Reading the interface of a minibinder against a bacterial DNA alkylation repair protein

The binder covers a largely helical surface on the target, a bacterial DNA alkylation repair protein. Leucine and tryptophan side chains lie among acidic and basic residues there, with loops along the edge. The starting design is a 90-residue minibinder. All structures and outcomes here are computed, and none has been checked by experiment.

Target sequence: LSQDVLNELDKDMQTHAFDERNNLMDWLMANQLTKDKKKIALMESWENSPSSLQRRAFWYYQGRLRWTGQTPPDNTADLLSALEANITQEDPEVQWAMNFTAGWIGVYDEKNRARCIKLGEKTGLYKDEIVAKGCTPSYLPEFITIEVNKRHNN

Starting binder sequence: VRLYRLLALFFADFYRRYPGFFRRVVSRSDREARRLFRNIERPDNEGFGFNSRRDYRRYEQYRQMLLFIRLYLRYRGDERFRRLLRRIAQ

Predicted complex (target, then binder):
């Protein structure tokens, strides 16, 4: 899978419904693009890609490293700066991945937790989201508080 | 064409992991498949609420099952796709 092939795949995926293309791209990232260093380097180059799905994959990969307990790059400060600058102006599918990453940084990185909560308070992203019973809200102040409390109590 | 290569990888991987669920969905009518979609059990803390390796695996399983049904329902009328599914499930 080269960048040229991934760009052609992106054209095809962009014709799909929002949920379909995002879930397929998330699967592609987690199950195919993490297989070797060259593919990981491609994803790490996608922060400013013209493709919303490639930008989503960049952010989801960064968040997933924190979520699953892997060792992330030493880039947390750069990610937080980019989130603060850009999250409100991004496409909705990228916003989701950006918020995911801010949330998991806030859950596991105590020194940056207040910064991640403040990001959610300032942006209001997902504040009014209807959340199914038993699910954690995406709104960063609620997400981070709930997930931190779970880890302290169990 | 390139999309069908990705679909082939996804559906082959899904069949390997969940062969009974795969066969159950593809043998059903569209109405029954949509009912199964609505009845897929949601894991606790579906959104960002996973706190362990086991919890995020259930979330990923849930997303994979939903994706499978959505793509199946989207492409079930396409002969190339039906041929792909038959080759996978042999």
């Amino acid at each position: 899978l080269s960048q040229d092939v991934l760009n052609e795949l992106d054209k095809d995926m962009q014709t799909h419904a929002f949920d379909e293309r995002n879930n397929l791209m998330d699967w592609l990232m987690a199950n195919q693009l993490t297989k070797d260093k060259k593919k990981i380097a491609l994803m790490e180059s996608w922060e400013n890609s013209p493709s919303s799905l490639q930008r989503r994959a960049f952010w989801y990969y960064q968040g997933r490293l924190r979520w699953t307990g892997q060792t992330p790059p030493d880039n947390t400060a750069d990610l937080l700066s980019a989130l603060e600058a850009n999250i409100t102006q991004e496409d909705p599918e990228v916003q989701w991945a950006m918020n995911f990453t801010a949330g998991w940084i806030g859950v596991y990185d105590e020194k940056n937790r207040a910064r991640c909560i403040k990001l959610g308070e300032k942006t209001g992203l997902y504040k009014d989201e209807i959340v199914a019973k038993g699910c954690t809200p995406s709104y960063l102040p609620e997400f981070i508080t709930i997930e931190v409390n779970k880890r302290h109590n169990n | 064409v390139r999309l069908y290569r990705l679909l082939a990888l996804f559906f082959a991987d899904f069949y390997r992991r969940y062969p009974g669920f795969f066969r159950r969905v593809v043998s059903r009518s569209d109405r029954e498949a949509r009912r199964l979609f609505r009845n897929i059990e949601r894991p606790d803390n579906e959104g960002f609420g996973f706190n362990s390796r086991r919890d995020y695996r259930r979330y990923e399983q849930y997303r994979q099952m939903l994706l499978f049904i959505r793509l199946y329902l989207r492409y079930r009328g396409d002969e190339r796709f039906r041929r792909l599914l038959r080759r996978i499930a042999q």

At the start, the binder's first helix lies along the target from E8 to N31. Its fourth helix runs from target H16 across to W67 and T68, and the preceding loop reaches target W96, W104 and R151. Every mutation is made in the binder, on the best design so far.

What happens when L9P is made in the first helix? The variant scores below the starting design. The leucine only grazes target W27, and the proline grazes W27 and Q32. Despite a few new contacts elsewhere, binder R2 loses its salt bridge to target E8 and binder L6 leaves target L24. Proline lacks the backbone NH that a helix needs, so it probably disturbs how its neighbors are presented.

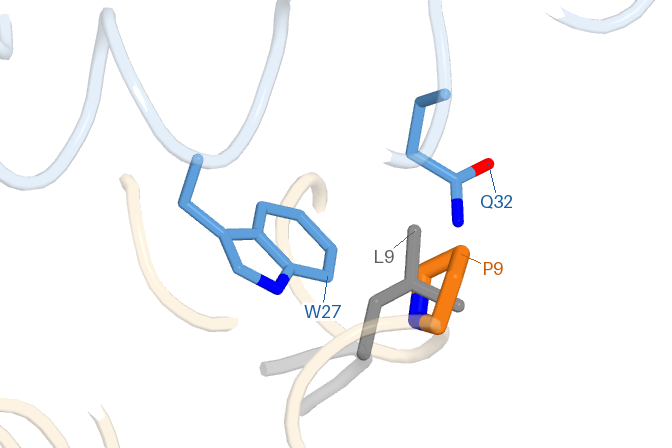
L9P near target W27 and Q32, with the old side chain gray, the new one orange and target residues blue. Dashes in these pictures mark polar contacts in a single prediction; some don't hold up in repeat predictions, and the text doesn't count them.

How does R74T, in the fourth helix, fare? It is predicted to be damaging. The arginine rests against target H16 and forms a salt bridge with E20, whereas threonine offers only a hydrogen bond to E20. A charged pair becomes a neutral contact, although this round cannot establish that as the cause.

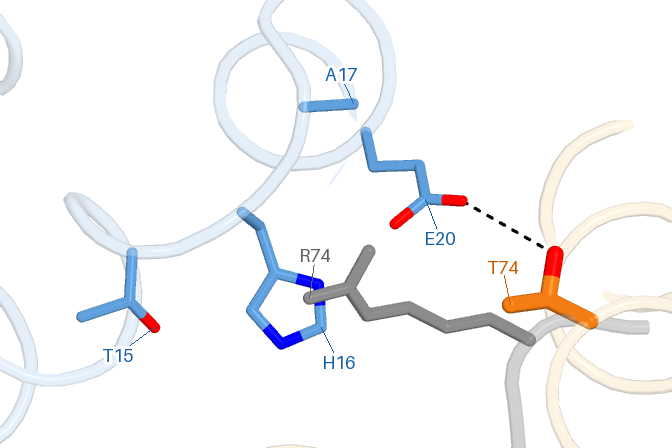
R74T with target H16 and E20.

What does R63W do in the same helix? This mutation scores below the best design so far. The arginine hydrogen-bonds to target N23 and Y60 and forms a salt bridge with D26, though it also lies near the positive R56. Tryptophan merely leans on N23, and binder Y59 and Q64 lose contact with target W67 and W27. A bulky, uncharged ring seems ill suited to this polar site.

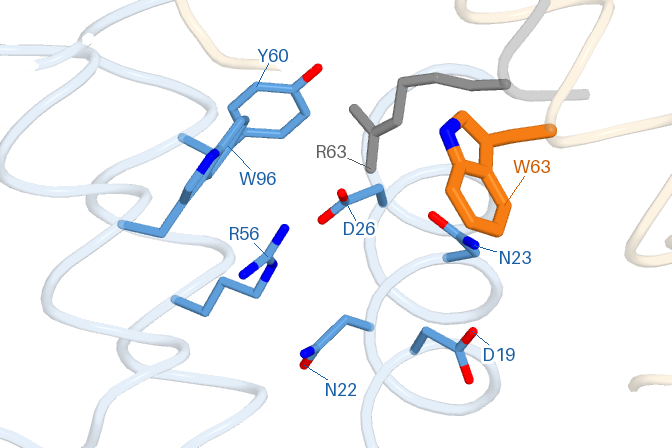
R63W among target N23, D26, R56 and Y60.

How do R2N, F48Y, F50M and R63W perform together? The combination is predicted to be damaging. In the first helix, N2 touches target E8 and L9 but lacks the arginine's salt bridge. In the loop, Y48 retains little of the phenylalanine's contact with an aromatic cluster that includes target W96, F100 and W104. M50 only brushes target W67 and W104 and loses a backbone hydrogen bond to R151. W63 again gives up the arginine's polar bonds. It is damaging alone and may account for the result, so the other mutations cannot be judged individually.

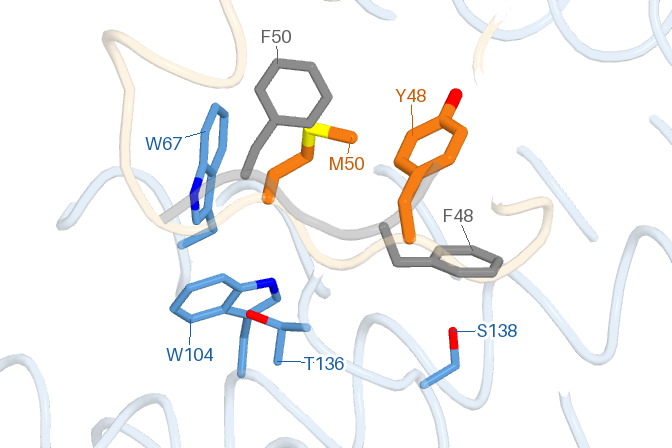
F48Y and F50M near target W67, W104, T136 and S138, with the old binder laid onto the new pose.

What is the effect of R2K by itself? It is predicted to be tolerated, and the starting design stays in place. Lysine lies against target E8 and L9 without forming the arginine's salt bridge to E8. That bridge appears dispensable, at least while the side chain remains long and positive.

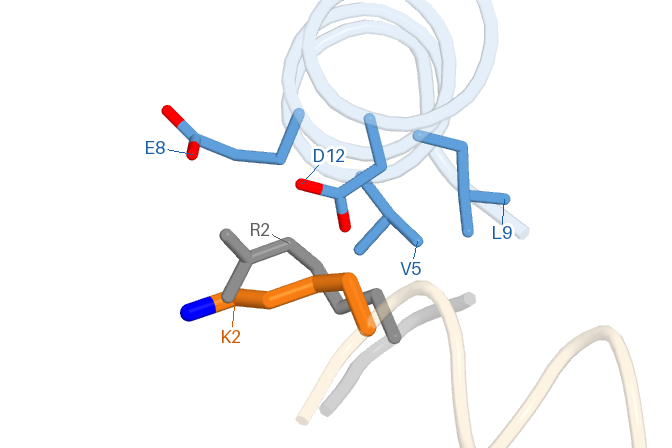
R2K beside target E8 and L9.

Where does the loop mutation F48V leave the design? It scores about level with the best design so far and is not kept. Phenylalanine contacts target W96, F100, W104, S138 and F143, while valine reaches only S138. Binder E60 gains contact with target W67, and binder N51 loses R151. The aromatic cluster looks important in the model, yet it seems to contribute little to the outcome.

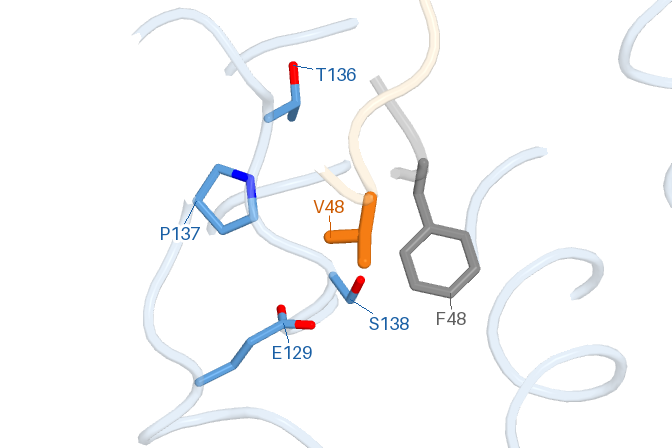
F48V near target T136, P137 and S138, with the old binder laid onto the new pose.

What follows from R63K? The prediction is essentially unchanged, so arginine stays. Lysine keeps the salt bridge to target D26 while giving up the hydrogen bonds to N23 and Y60. Set beside the tryptophan result, this suggests that a flexible positive side chain facing D26 matters more than those hydrogen bonds.

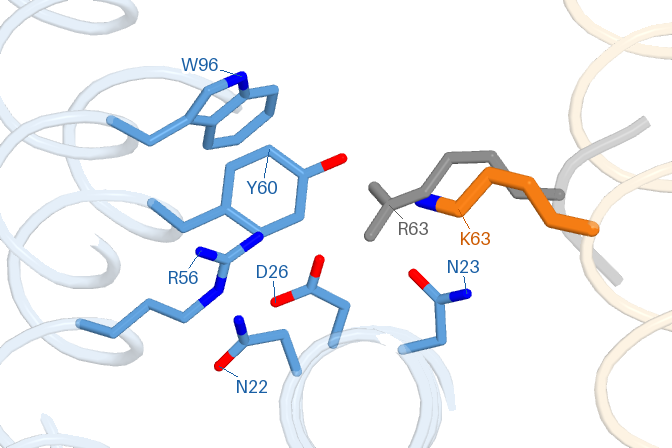
R63K with target N23, D26, R56 and Y60.

How does R74S compare with the best design so far? It is predicted to be tolerated, though it is not adopted. Like threonine, serine replaces the salt bridge and the contact with target H16 with a hydrogen bond to target E20. Losing the bridge therefore cannot by itself explain the threonine result, and the contacts do not account for the difference. Threonine's branched side chain, which is less comfortable in helices, is one possible reason.

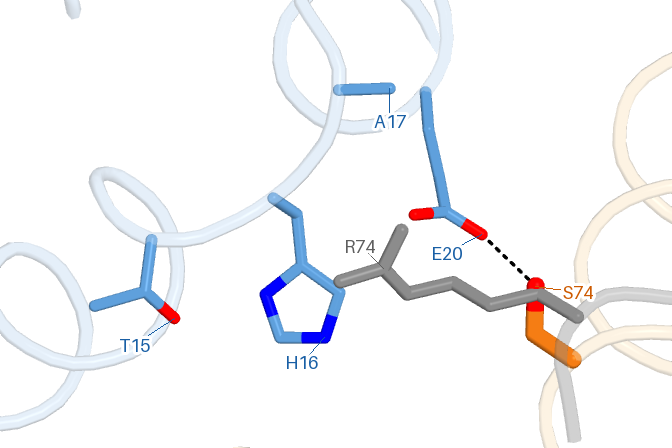
R74S with target H16 and E20.

What comes of F10H in the first helix? It scores far below the best design so far. Phenylalanine sits against target W27, but with histidine the complex cannot be modelled reliably, so there are no new contacts to read. A smaller, more polar ring may be a poor partner for this hydrophobic patch, or it may unsettle the binder's own fold.

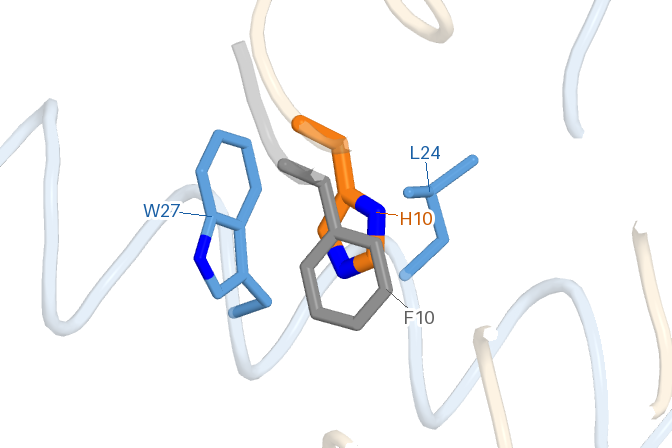
F10H with target L24 and W27.

And what of L3F, near the start of that helix? It is predicted to be advantageous and is carried forward. Phenylalanine keeps the leucine's backbone hydrogen bond to target D12 and its contacts with D12 and H16, and it also reaches E20 and L24. Binder L71 now meets those two target residues as well, while binder R74 leaves H16. The larger ring plausibly fills space that leucine leaves open, helping both helices settle on one patch.

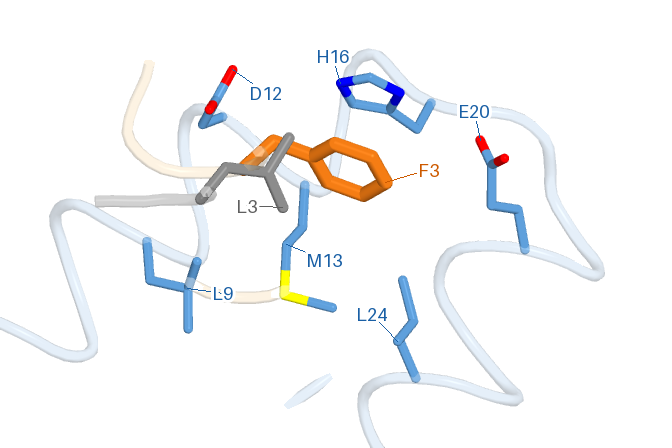
L3F among target D12, H16, E20 and L24.

What does Y56M change in the fourth helix? The variant scores about the same as the F3 design, which is retained. Methionine lies against target W67 and T68 just as tyrosine does. A sizeable nonpolar surface seems sufficient here, without the ring or its hydroxyl.

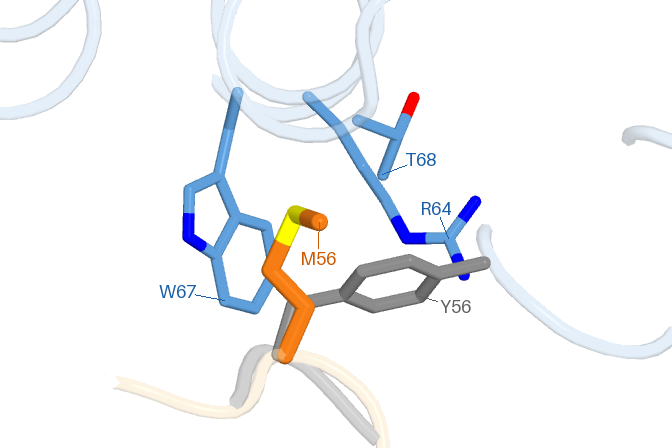
Y56M against target W67 and T68.

How does the design respond to F3V? It scores below the best design so far. Valine only skims target D12 and H16, losing the backbone hydrogen bond and the reach to E20 and L24. The binder also moves on the target, and although new contacts appear, binder R70 loses its salt bridge to target D19 and binder Y75 its hydrogen bond to E20. With leucine also ranking behind phenylalanine, this position appears to reward a large side chain.

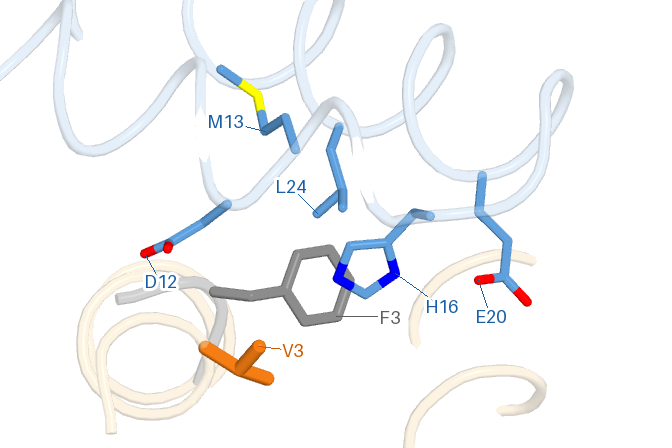
F3V among target D12, H16, E20 and L24.

What results from N51G in the loop? The variant scores above the best design so far and takes its place. By this stage the asparagine rests on target K150, while glycine makes only faint contact with W67, W104, E147 and R151. Binder R53 gains contacts with target T68 and Y108. Glycine permits backbone angles that other residues resist, so the benefit may come from letting the loop settle differently.

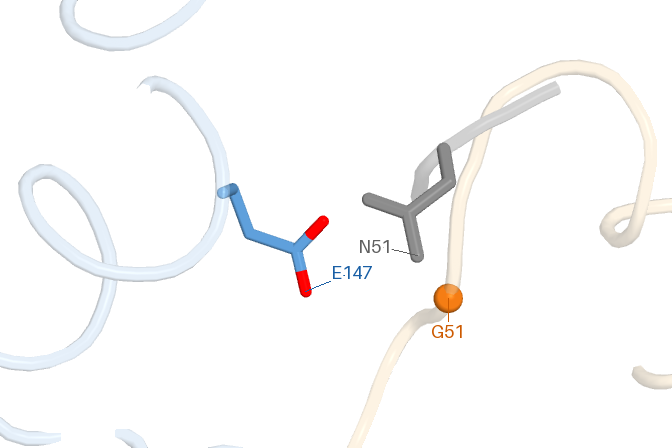
N51G near target E147, with the old binder laid onto the new pose.

What about S52G at the next position? The outcome is roughly neutral, and serine stays. Serine brushes target E147 and R151, and glycine brushes W67, W104, Y108 and R151. Neither makes a firm contact, and extra flexibility here brings no evident benefit.

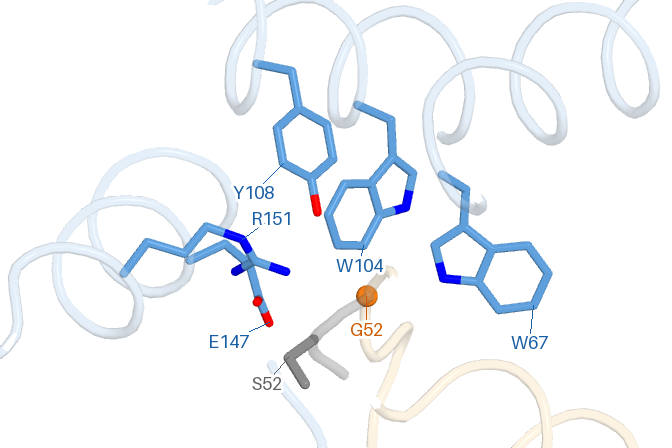
S52G near target W67, W104, Y108, E147 and R151.

How do V1S, D44M, N45R and Q64N fare as a set? Together they are predicted to be advantageous, and all four are carried forward. In the third helix, N45 only grazes target C135, whereas R45 lies against it and forms a hydrogen bond between the two backbones. Position 44 has no lasting target contact before or after, and S1, at the binder's tip, comes lightly against target D12, which valine does not. In the fourth helix, the shorter N64 loosens contact with target W27, and binder R17 also loses its hydrogen bond to target N31. The firmer hold on C135 is a plausible contributor, but no variant isolates any one mutation.

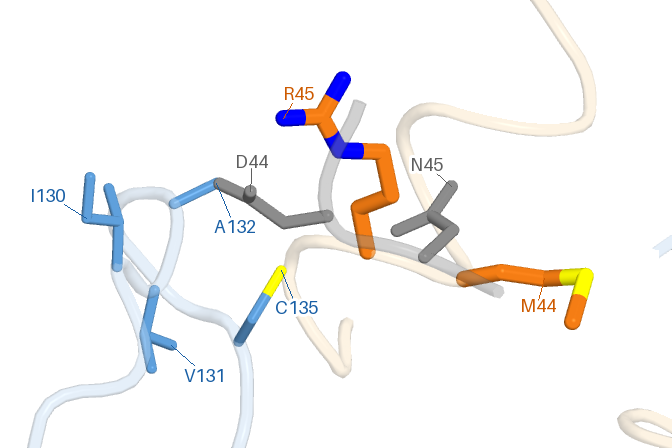
N45R and D44M near target I130, V131, A132 and C135.

What is the outcome of R53L in the loop? It is predicted to be damaging. Despite the arginine's earlier contacts, neither side chain touches the target consistently in this comparison. Farther away, binder F3 and Y75 no longer rest against target E20. Local contacts do not explain the result, though a hydrophobic residue may be less suitable on an exposed loop.

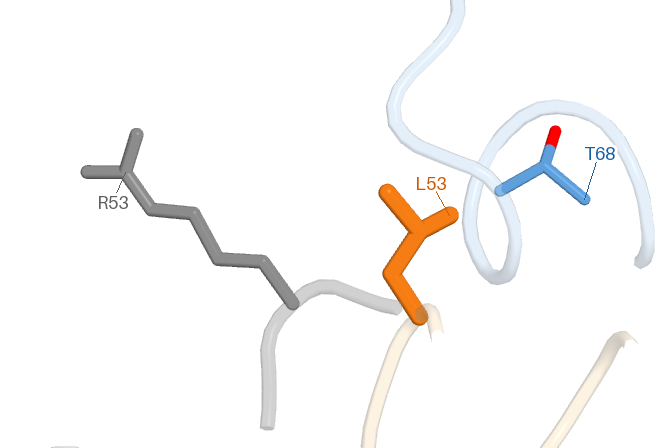
R53L near target T68.

How does E60D do in the fourth helix? It is predicted to be tolerated, and glutamate is retained. The shorter aspartate preserves the salt bridge to target R64 but loses contact with W67. That contact seems expendable while the charge pair remains.

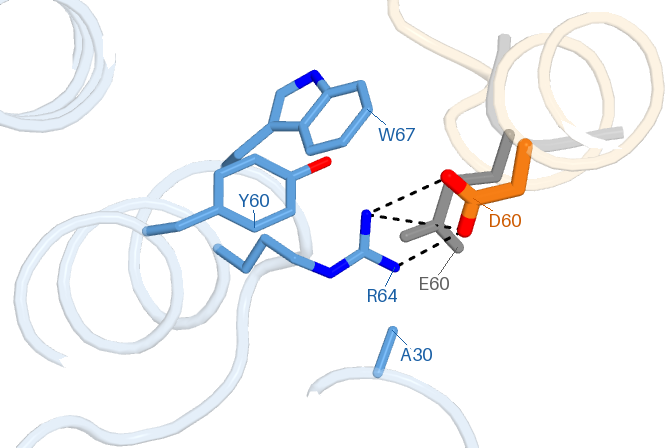
E60D with target R64 and W67.

The overall best design comes from the four-mutation round that includes N45R. It carries V1S, L3F, D44M, N45R, N51G and Q64N, scores far above the start, and has a confidently predicted interface.

Final binder sequence: SRFYRLLALFFADFYRRYPGFFRRVVSRSDREARRLFRNIERPMREGFGFGSRRDYRRYEQYRNMLLFIRLYLRYRGDERFRRLLRRIAQ

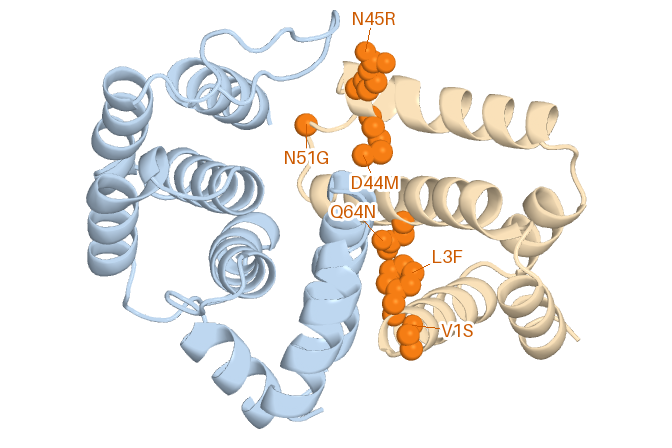
The whole final complex, with the target pale blue, the binder pale orange and the side chains that differ from the start as orange spheres.

For this target, the predictions favor a hydrophobic core over target L24 and W27. That means phenylalanine at binder position 3, reaching from target H16 to L24, and phenylalanine at position 10 against W27. Binder L6, L67 and L71 complete this core in the model, although they are not varied. Around it, the predictions favor a flexible positive residue at 63 facing target D26, and accept either acid at 60 facing target R64 and either tyrosine or methionine at 56 against target W67. Glycine is favored at binder position 51, and R45 meets target C135 as part of a beneficial set of mutations.

Binder positions 2, 48 and 52 each tolerate a substitution, and 74 accepts serine but not threonine. The predictions argue against proline at 9, valine at 3, tryptophan at 63, leucine at 53 and, most strongly, histidine at 10.